# Exploring a nanobody interface with CTO1 family protein C17G9.12c

The target is CTO1 family protein C17G9.12c from Schizosaccharomyces pombe.

Target sequence: MLYIVDFDETITTYDTIHLLAEAVNKPEEWSVISDKYWQEYLAWREALPHSTTLTSYLPLLGGSRYLEEASIKRIEKSQYFSGLSEGALDNIVQLITLRAGFVEFINALVPDLRVSKTIFHVLSVNWSARVIEQTLLHHTDLTADLLCVHANDFDFDTSTNTTNGRILARNASSLLMNSTDKVREFRRIVQTDAVSSPLNVVYIGDSPTDFGCLQISPISILMRSNQKYYDILSRFEDVQLVDISEFPVQKAVPGKKIIYTCSDWCAIQKAFLA

Starting nanobody, numbered sequentially along the chain: EVQLVESGGGLVQPGGSLRLSCAASGFTFSNYFMSWVRQAPGKGLEWIGRIYTSGSTSYNPSLKSLVTISRDNSKNTLYLQMNSLRAEDTATYYCARSQWYRTGSDYWGQGTTVTVSS

All structures and binding effects here are predicted from computer-built interfaces, not measured.

## p.Arg50Thr + p.Tyr52Lys + p.Tyr101Met

The first variant, p.Arg50Thr + p.Tyr52Lys + p.Tyr101Met, fares just as poorly in the prediction as the starting nanobody. It alters two binding loops, CDR2 and CDR3, but neither sequence can be placed reliably on the target, so there are no contacts to interpret. The start remains the parent sequence.

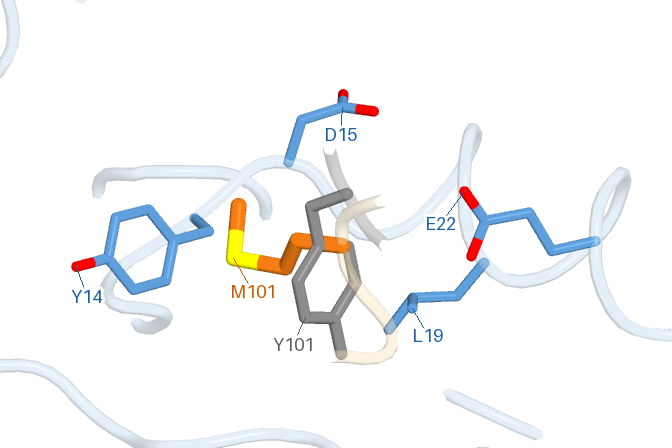
The p.Tyr101Met site, with the old binder overlaid on the new pose: old side chain gray, new one orange, and target Tyr14, Asp15, Leu19 and Glu22 blue. In every panel, a dashed line is a polar contact in that particular model; some don't hold up in repeat predictions, and the text doesn't count them.

## p.Ser58His + p.Trp100Gln + p.Thr103Tyr

The calculation finds p.Ser58His + p.Trp100Gln + p.Thr103Tyr no more promising than the parent sequence. Removing one aromatic side chain from CDR3, adding another and putting histidine in CDR2 still leaves the binding mode undefined. These changes are dropped.

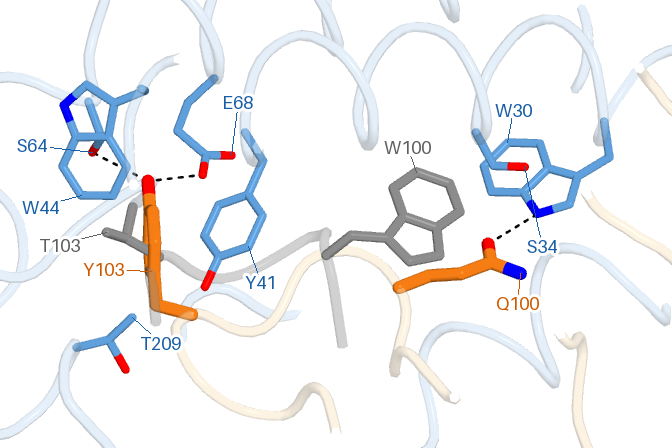
The p.Thr103Tyr + p.Trp100Gln sites, with target Trp30, Ser34, Tyr41, Trp44 and Glu68.

## p.Phe29Val + p.Asn31Ser + p.Phe33Tyr

With p.Phe29Val + p.Asn31Ser + p.Phe33Tyr in CDR1, the nanobody is a far better predicted binder and becomes the parent sequence.

A credible pose now emerges. Binder Tyr33 rests against target His18 and Trp30 and hydrogen-bonds to the latter. The backbone of binder Ser31 bonds to target His18, while binder Val29 makes no lasting contact. Tyrosine keeps phenylalanine's ring and adds a hydroxyl, which plausibly suits these aromatic, hydrogen-bonding neighbors, although no single change can take the credit.

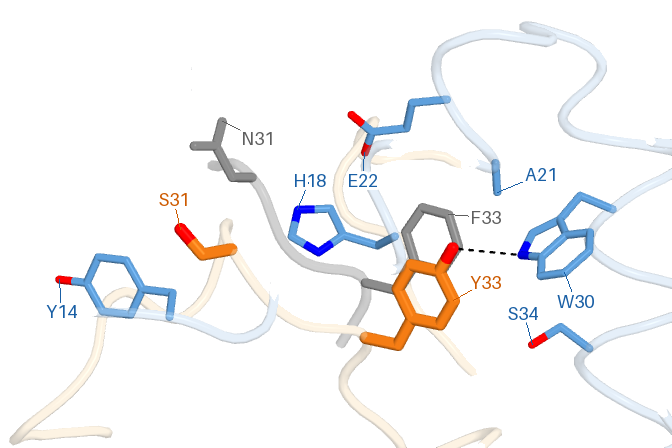
The p.Phe33Tyr + p.Asn31Ser sites, with target Tyr14, His18, Glu22 and Trp30.

## p.Arg102Tyr + p.Ser105Arg

The pair p.Arg102Tyr + p.Ser105Arg is strongly disfavored by the calculation and is discarded.

Binder Arg102 forms salt bridges with target Glu9, Asp15 and Asp206. Tyrosine gives these up, lying against target Val125 and Thr209 and making hydrogen bonds instead. Binder Arg105 reaches target Asp6, Glu9 and Asp206, but the bond between binder Tyr33 and target Trp30 disappears. Supplying the positive charge from another position apparently does not recreate the same fit.

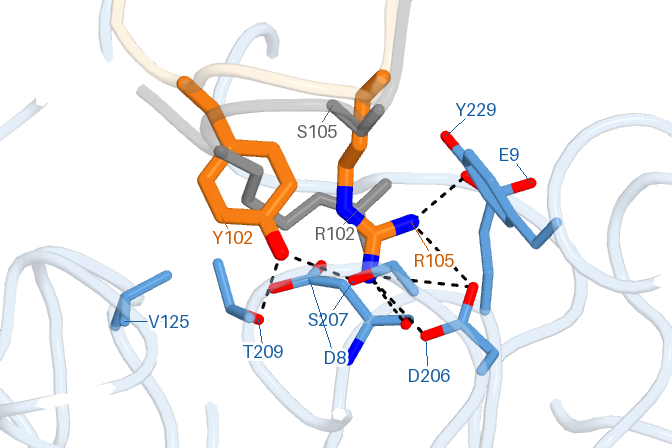
The p.Arg102Tyr + p.Ser105Arg sites, with target Asp8, Glu9, Val125, Asp206 and Thr209.

## p.Tyr32Asn + p.Thr103Met

The variant p.Tyr32Asn + p.Thr103Met comes out far behind in the prediction, and the parent sequence stands. Binder Tyr32 hydrogen-bonds to target Glu9 and the Asp15 backbone, while binder Thr103 bonds to target Ser64 and Glu68. Once both are replaced, no dependable pose remains. Asparagine's shorter reach or methionine's lack of a hydroxyl could be responsible.

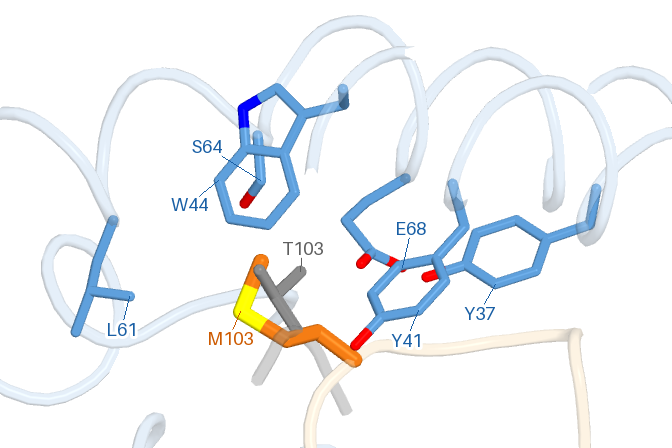
The p.Thr103Met site, with target Tyr41, Trp44, Ser64 and Glu68.

## p.Ser105Leu

On its own, p.Ser105Leu is predicted to impair binding severely and is not kept. Binder Ser105, in CDR3, bonds to target Tyr229 through its backbone. Leucine could in principle do the same, yet the pose becomes uncertain. A bulky hydrophobic group may be hard to accommodate beside the acidic residues that arginine reaches from this position.

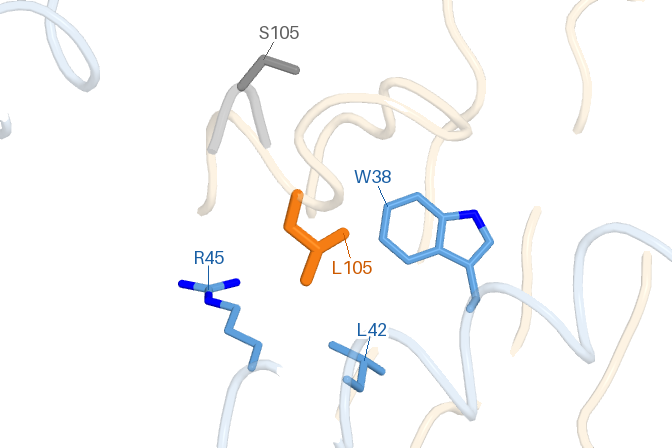
The p.Ser105Leu site, with the old binder overlaid on the new pose and target Trp38, Leu42 and Arg45 drawn.

## p.Ser56Arg

The CDR2 change p.Ser56Arg is favored by the calculation and enters the parent sequence.

Binder Ser56 has no consistent partner, whereas arginine extends along target Pro27 and Glu28 and forms a salt bridge with the glutamate. Its length and charge probably explain the gain. Contacts also shift in CDR3, where binder Tyr101 leaves target Asp8 and Val125 for Ser71, so the effect need not be purely local.

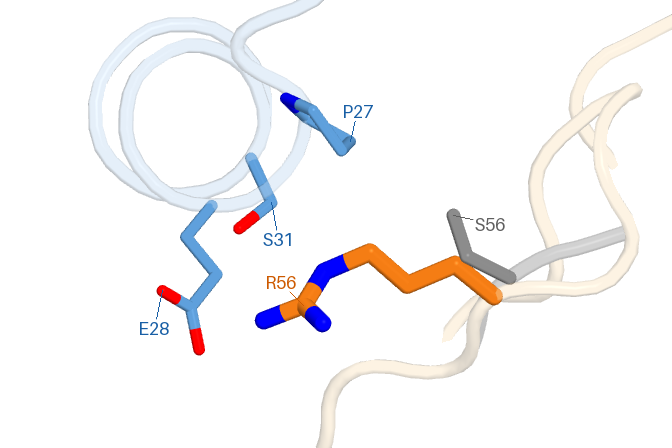
The p.Ser56Arg site, with target Pro27, Glu28 and Ser31.

## p.Trp100Val + p.Tyr101Trp + p.Arg102Ser

Rewriting CDR3 with p.Trp100Val + p.Tyr101Trp + p.Arg102Ser is predicted to improve binding, and all three changes carry forward.

Binder Trp100 only grazes the target, while the smaller valine fits against target Tyr37, Trp38 and Tyr41. At binder position 101, tryptophan keeps the contact with target Trp127 and exchanges Tyr37 and Ser71 for Ile17 and Trp30. Binder Ser102 loses arginine's salt bridges but bonds to the backbone of target Met177. Better nonpolar packing across the loop may outweigh the lost charge pairing.

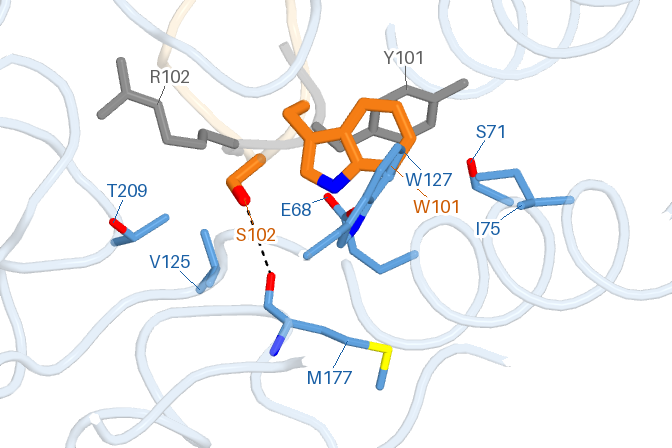
The p.Tyr101Trp + p.Arg102Ser sites, with target Glu68, Ser71, Trp127 and Met177.

## p.Ser105Lys

The change p.Ser105Lys leaves predicted binding about where it was, so serine stays. Binder Ser105 now only brushes the target; lysine adds a salt bridge to target Asp15 and contacts with Ser207 and Tyr229. Meanwhile, binder Ser35 and Ala96 lose their hold on target Trp38, and the gains and losses may cancel.

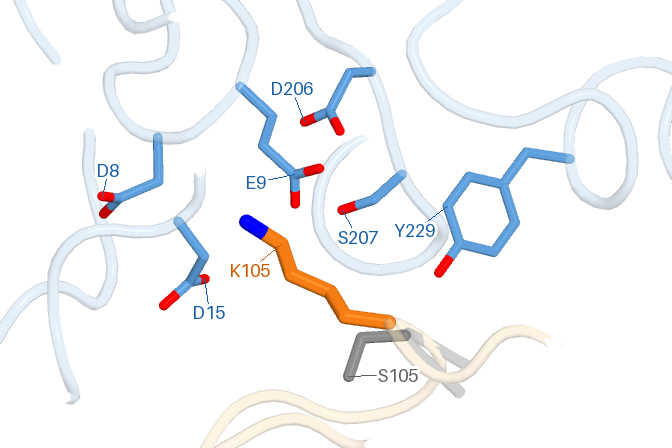
The p.Ser105Lys site, with target Glu9, Asp15, Ser207 and Tyr229.

## p.Tyr32Trp + p.Trp101Tyr + p.Gly104Ile

Combining p.Tyr32Trp + p.Trp101Tyr + p.Gly104Ile gives a much poorer predicted binder, which is set aside. In the parent sequence, binder Tyr32 skims target Tyr14, binder Trp101 sits among nonpolar side chains, and the backbone of binder Gly104 bonds to target Tyr41. The variant has no trustworthy pose. Tyrosine at 101 is tolerated in earlier parent sequences, so extra bulk at 32 or lost flexibility at 104 seems a likelier cause.

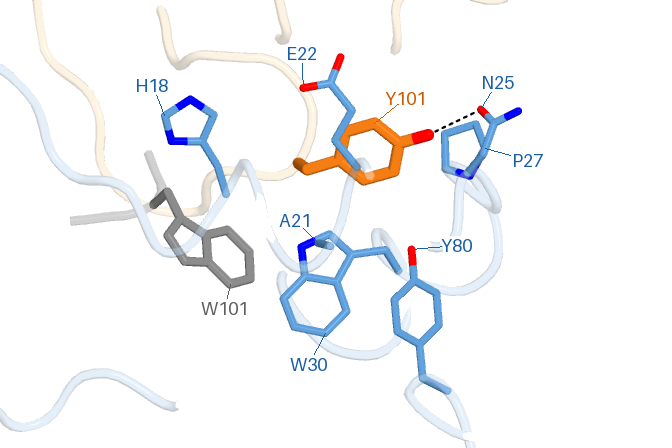
The p.Trp101Tyr site, with the old binder overlaid on the new pose and target His18, Glu22, Trp30 and Tyr80 drawn.

## p.Ser98Asp + p.Trp101Ala

The prediction puts p.Ser98Asp + p.Trp101Ala roughly level with the parent sequence, which is retained. Binder residue 98 touches target Trp38 either way. Binder Ala101 loses target Ile17 but still meets Trp30 and Trp127, and its backbone bonds to target Ser71. This suggests that the large ring at 101 is dispensable.

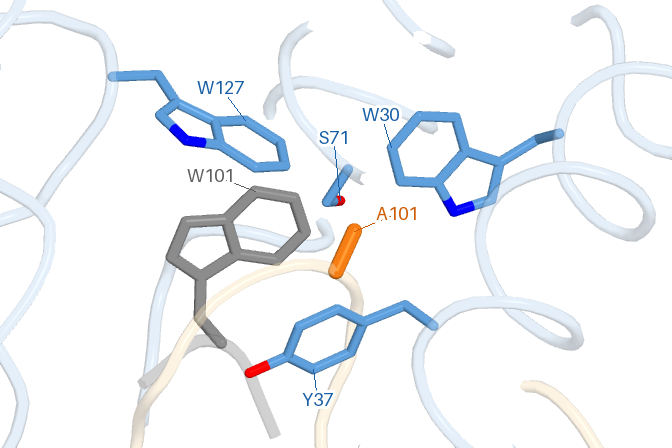
The p.Trp101Ala site, with the old binder overlaid on the new pose and target Trp30, Tyr37, Ser71 and Trp127 drawn.

## p.Tyr32Asn + p.Ser54Lys + p.Trp101Ser

The variant p.Tyr32Asn + p.Ser54Lys + p.Trp101Ser comes out ahead in the prediction and takes over as the parent sequence.

The changed residues' own contacts do not explain this: binder Asn32 and Lys54 have no stable partners, and binder Ser101 retains only target Trp127. However, binder Tyr33 gains packing with target Glu22 and Trp30, plus a hydrogen bond to Glu22. Smaller residues at 32 and 101 may let it settle. The tolerance of Asn32 also casts suspicion on p.Thr103Met in their earlier pairing, though the surrounding sequence differs.

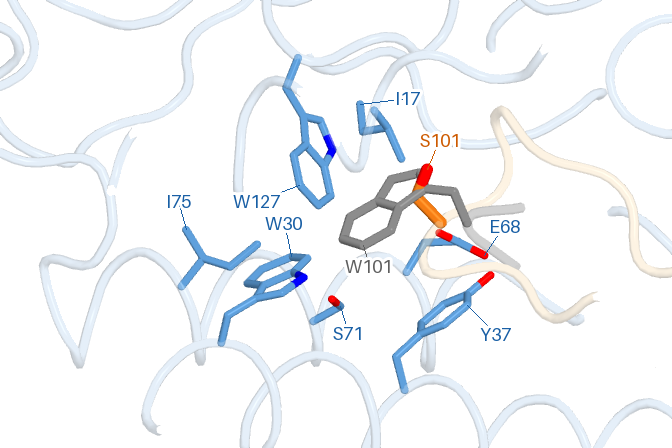
The p.Trp101Ser site, with target Ile17, Trp30, Tyr37 and Trp127.

## p.Ser98Asp + p.Ser101Trp + p.Ser105Lys

Together, p.Ser98Asp + p.Ser101Trp + p.Ser105Lys are disfavored by the calculation, and none is adopted.

Binder Asp98 stays against target Trp38, and binder Trp101 adds contacts with target Ile17, His18 and Trp30. Binder Lys105 replaces serine's hydrogen bonds to target Glu9 with salt bridges to Glu9 and Asp206. But binder Tyr33 loses target Glu22, and binder Val37 loses target Leu42. The larger side chains may gain local contacts at the expense of the wider fit.

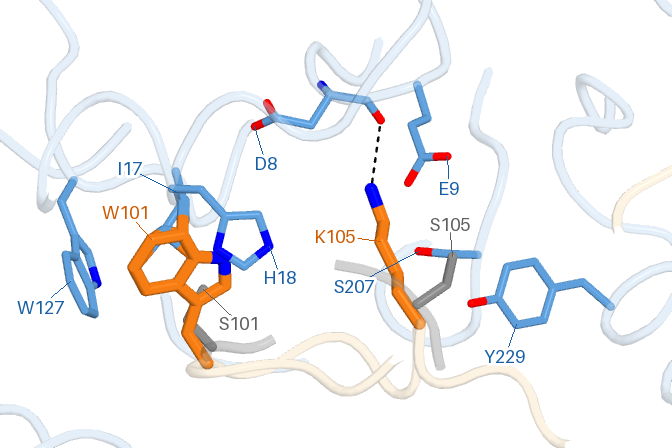
The p.Ser105Lys + p.Ser101Trp sites, with target Glu9, Ile17, His18, Trp127 and Tyr229.

## p.Ser35Asn

In CDR1, p.Ser35Asn makes little difference to predicted binding and is not carried forward. Both side chains touch and hydrogen-bond to target Trp38, so either seems able to fill this role. Elsewhere, new contacts from binder Gln99 and Val100 may offset losses at binder Tyr33 and Arg50.

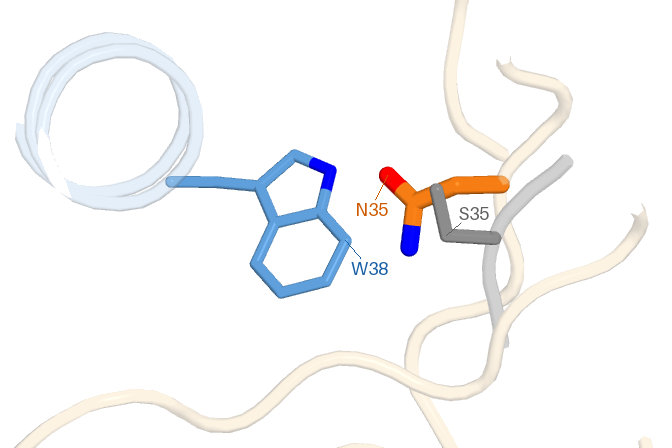
The p.Ser35Asn site, with target Trp38.

## p.Ser30Asp + p.Lys64Gln + p.Ser98Asp

The calculation is essentially indifferent to p.Ser30Asp + p.Lys64Gln + p.Ser98Asp, leaving the parent sequence in place. Binder positions 30, in CDR1, and 64, in the framework, make no persistent contact before or after, and binder Asp98 preserves the packing with target Trp38. Making these sites more negative appears to matter little.

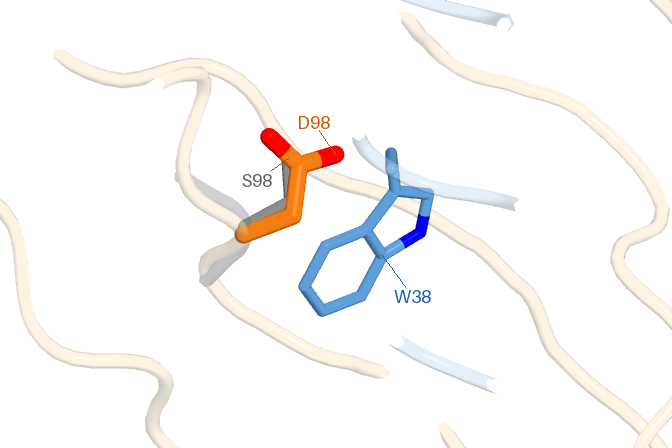
The p.Ser98Asp site, with target Trp38.

## p.Ser31His + p.Gly104Arg

With p.Ser31His + p.Gly104Arg, the nanobody falls slightly behind in the prediction, so neither change is kept. Both original residues make only glancing contact. Binder His31 bonds through its backbone to target His18, and binder Arg104 lies against target Asp15 without forming a salt bridge. The small setback may reflect binder Arg50 and Tyr52 losing hydrogen bonds to target Ser34, and binder Trp47 parting from target Leu42.

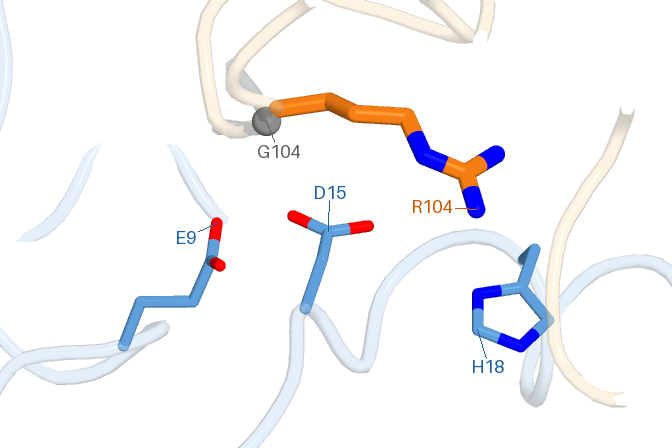
The p.Gly104Arg site, with target Glu9, Asp15 and His18.

## The resulting design

The best design overall is the parent sequence established by p.Tyr32Asn + p.Ser54Lys + p.Trp101Ser. It has a confidently modelled interface and is a far better predicted binder than the start, from which it differs by p.Phe29Val + p.Asn31Ser + p.Tyr32Asn + p.Phe33Tyr + p.Ser54Lys + p.Ser56Arg + p.Trp100Val + p.Tyr101Ser + p.Arg102Ser.

Final sequence: EVQLVESGGGLVQPGGSLRLSCAASGFTVSSNYMSWVRQAPGKGLEWIGRIYTKGRTSYNPSLKSLVTISRDNSKNTLYLQMNSLRAEDTATYYCARSQVSSTGSDYWGQGTTVTVSS

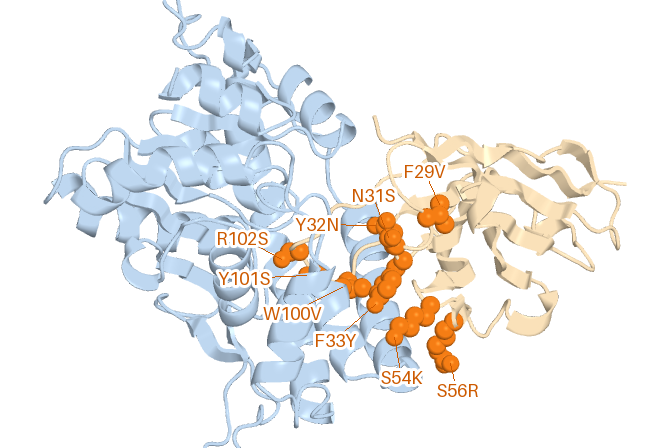
The whole final complex, with the target pale blue, the binder pale orange and side chains that differ from the start as orange spheres.

## What this target wants from a binder

The predictions favor broad coverage of the target helix bearing Trp38, Tyr41 and Leu42. Binder Trp47 and Trp108 supply aromatic packing there, supported by Val37, Gln99 and a small polar residue at 35. Salt bridges flank this patch, joining binder Arg50 to target Asp35 and binder Asp106 to target Arg45 and Lys228. Most of these roles are read from the model rather than tested by single changes.

At binder position 33, the favored designs carry tyrosine, whose ring and hydroxyl suit target His18, Glu22 and Trp30. At 56, a long, positive side chain reaching target Glu28 has the clearest individual support. In CDR3, the predictions favor a compact stretch: valine at 100, serine at 101, 102 and 105, threonine at 103 and glycine at 104.

They argue against leucine at 105 and, less directly, against bulk at 103 and 104. Extra salt bridges from 105 bring no net predicted gain in any variant tried. Above all, the calculations caution against adding local contacts at the cost of those already made around target Glu22, Ser34, Trp38 and Leu42.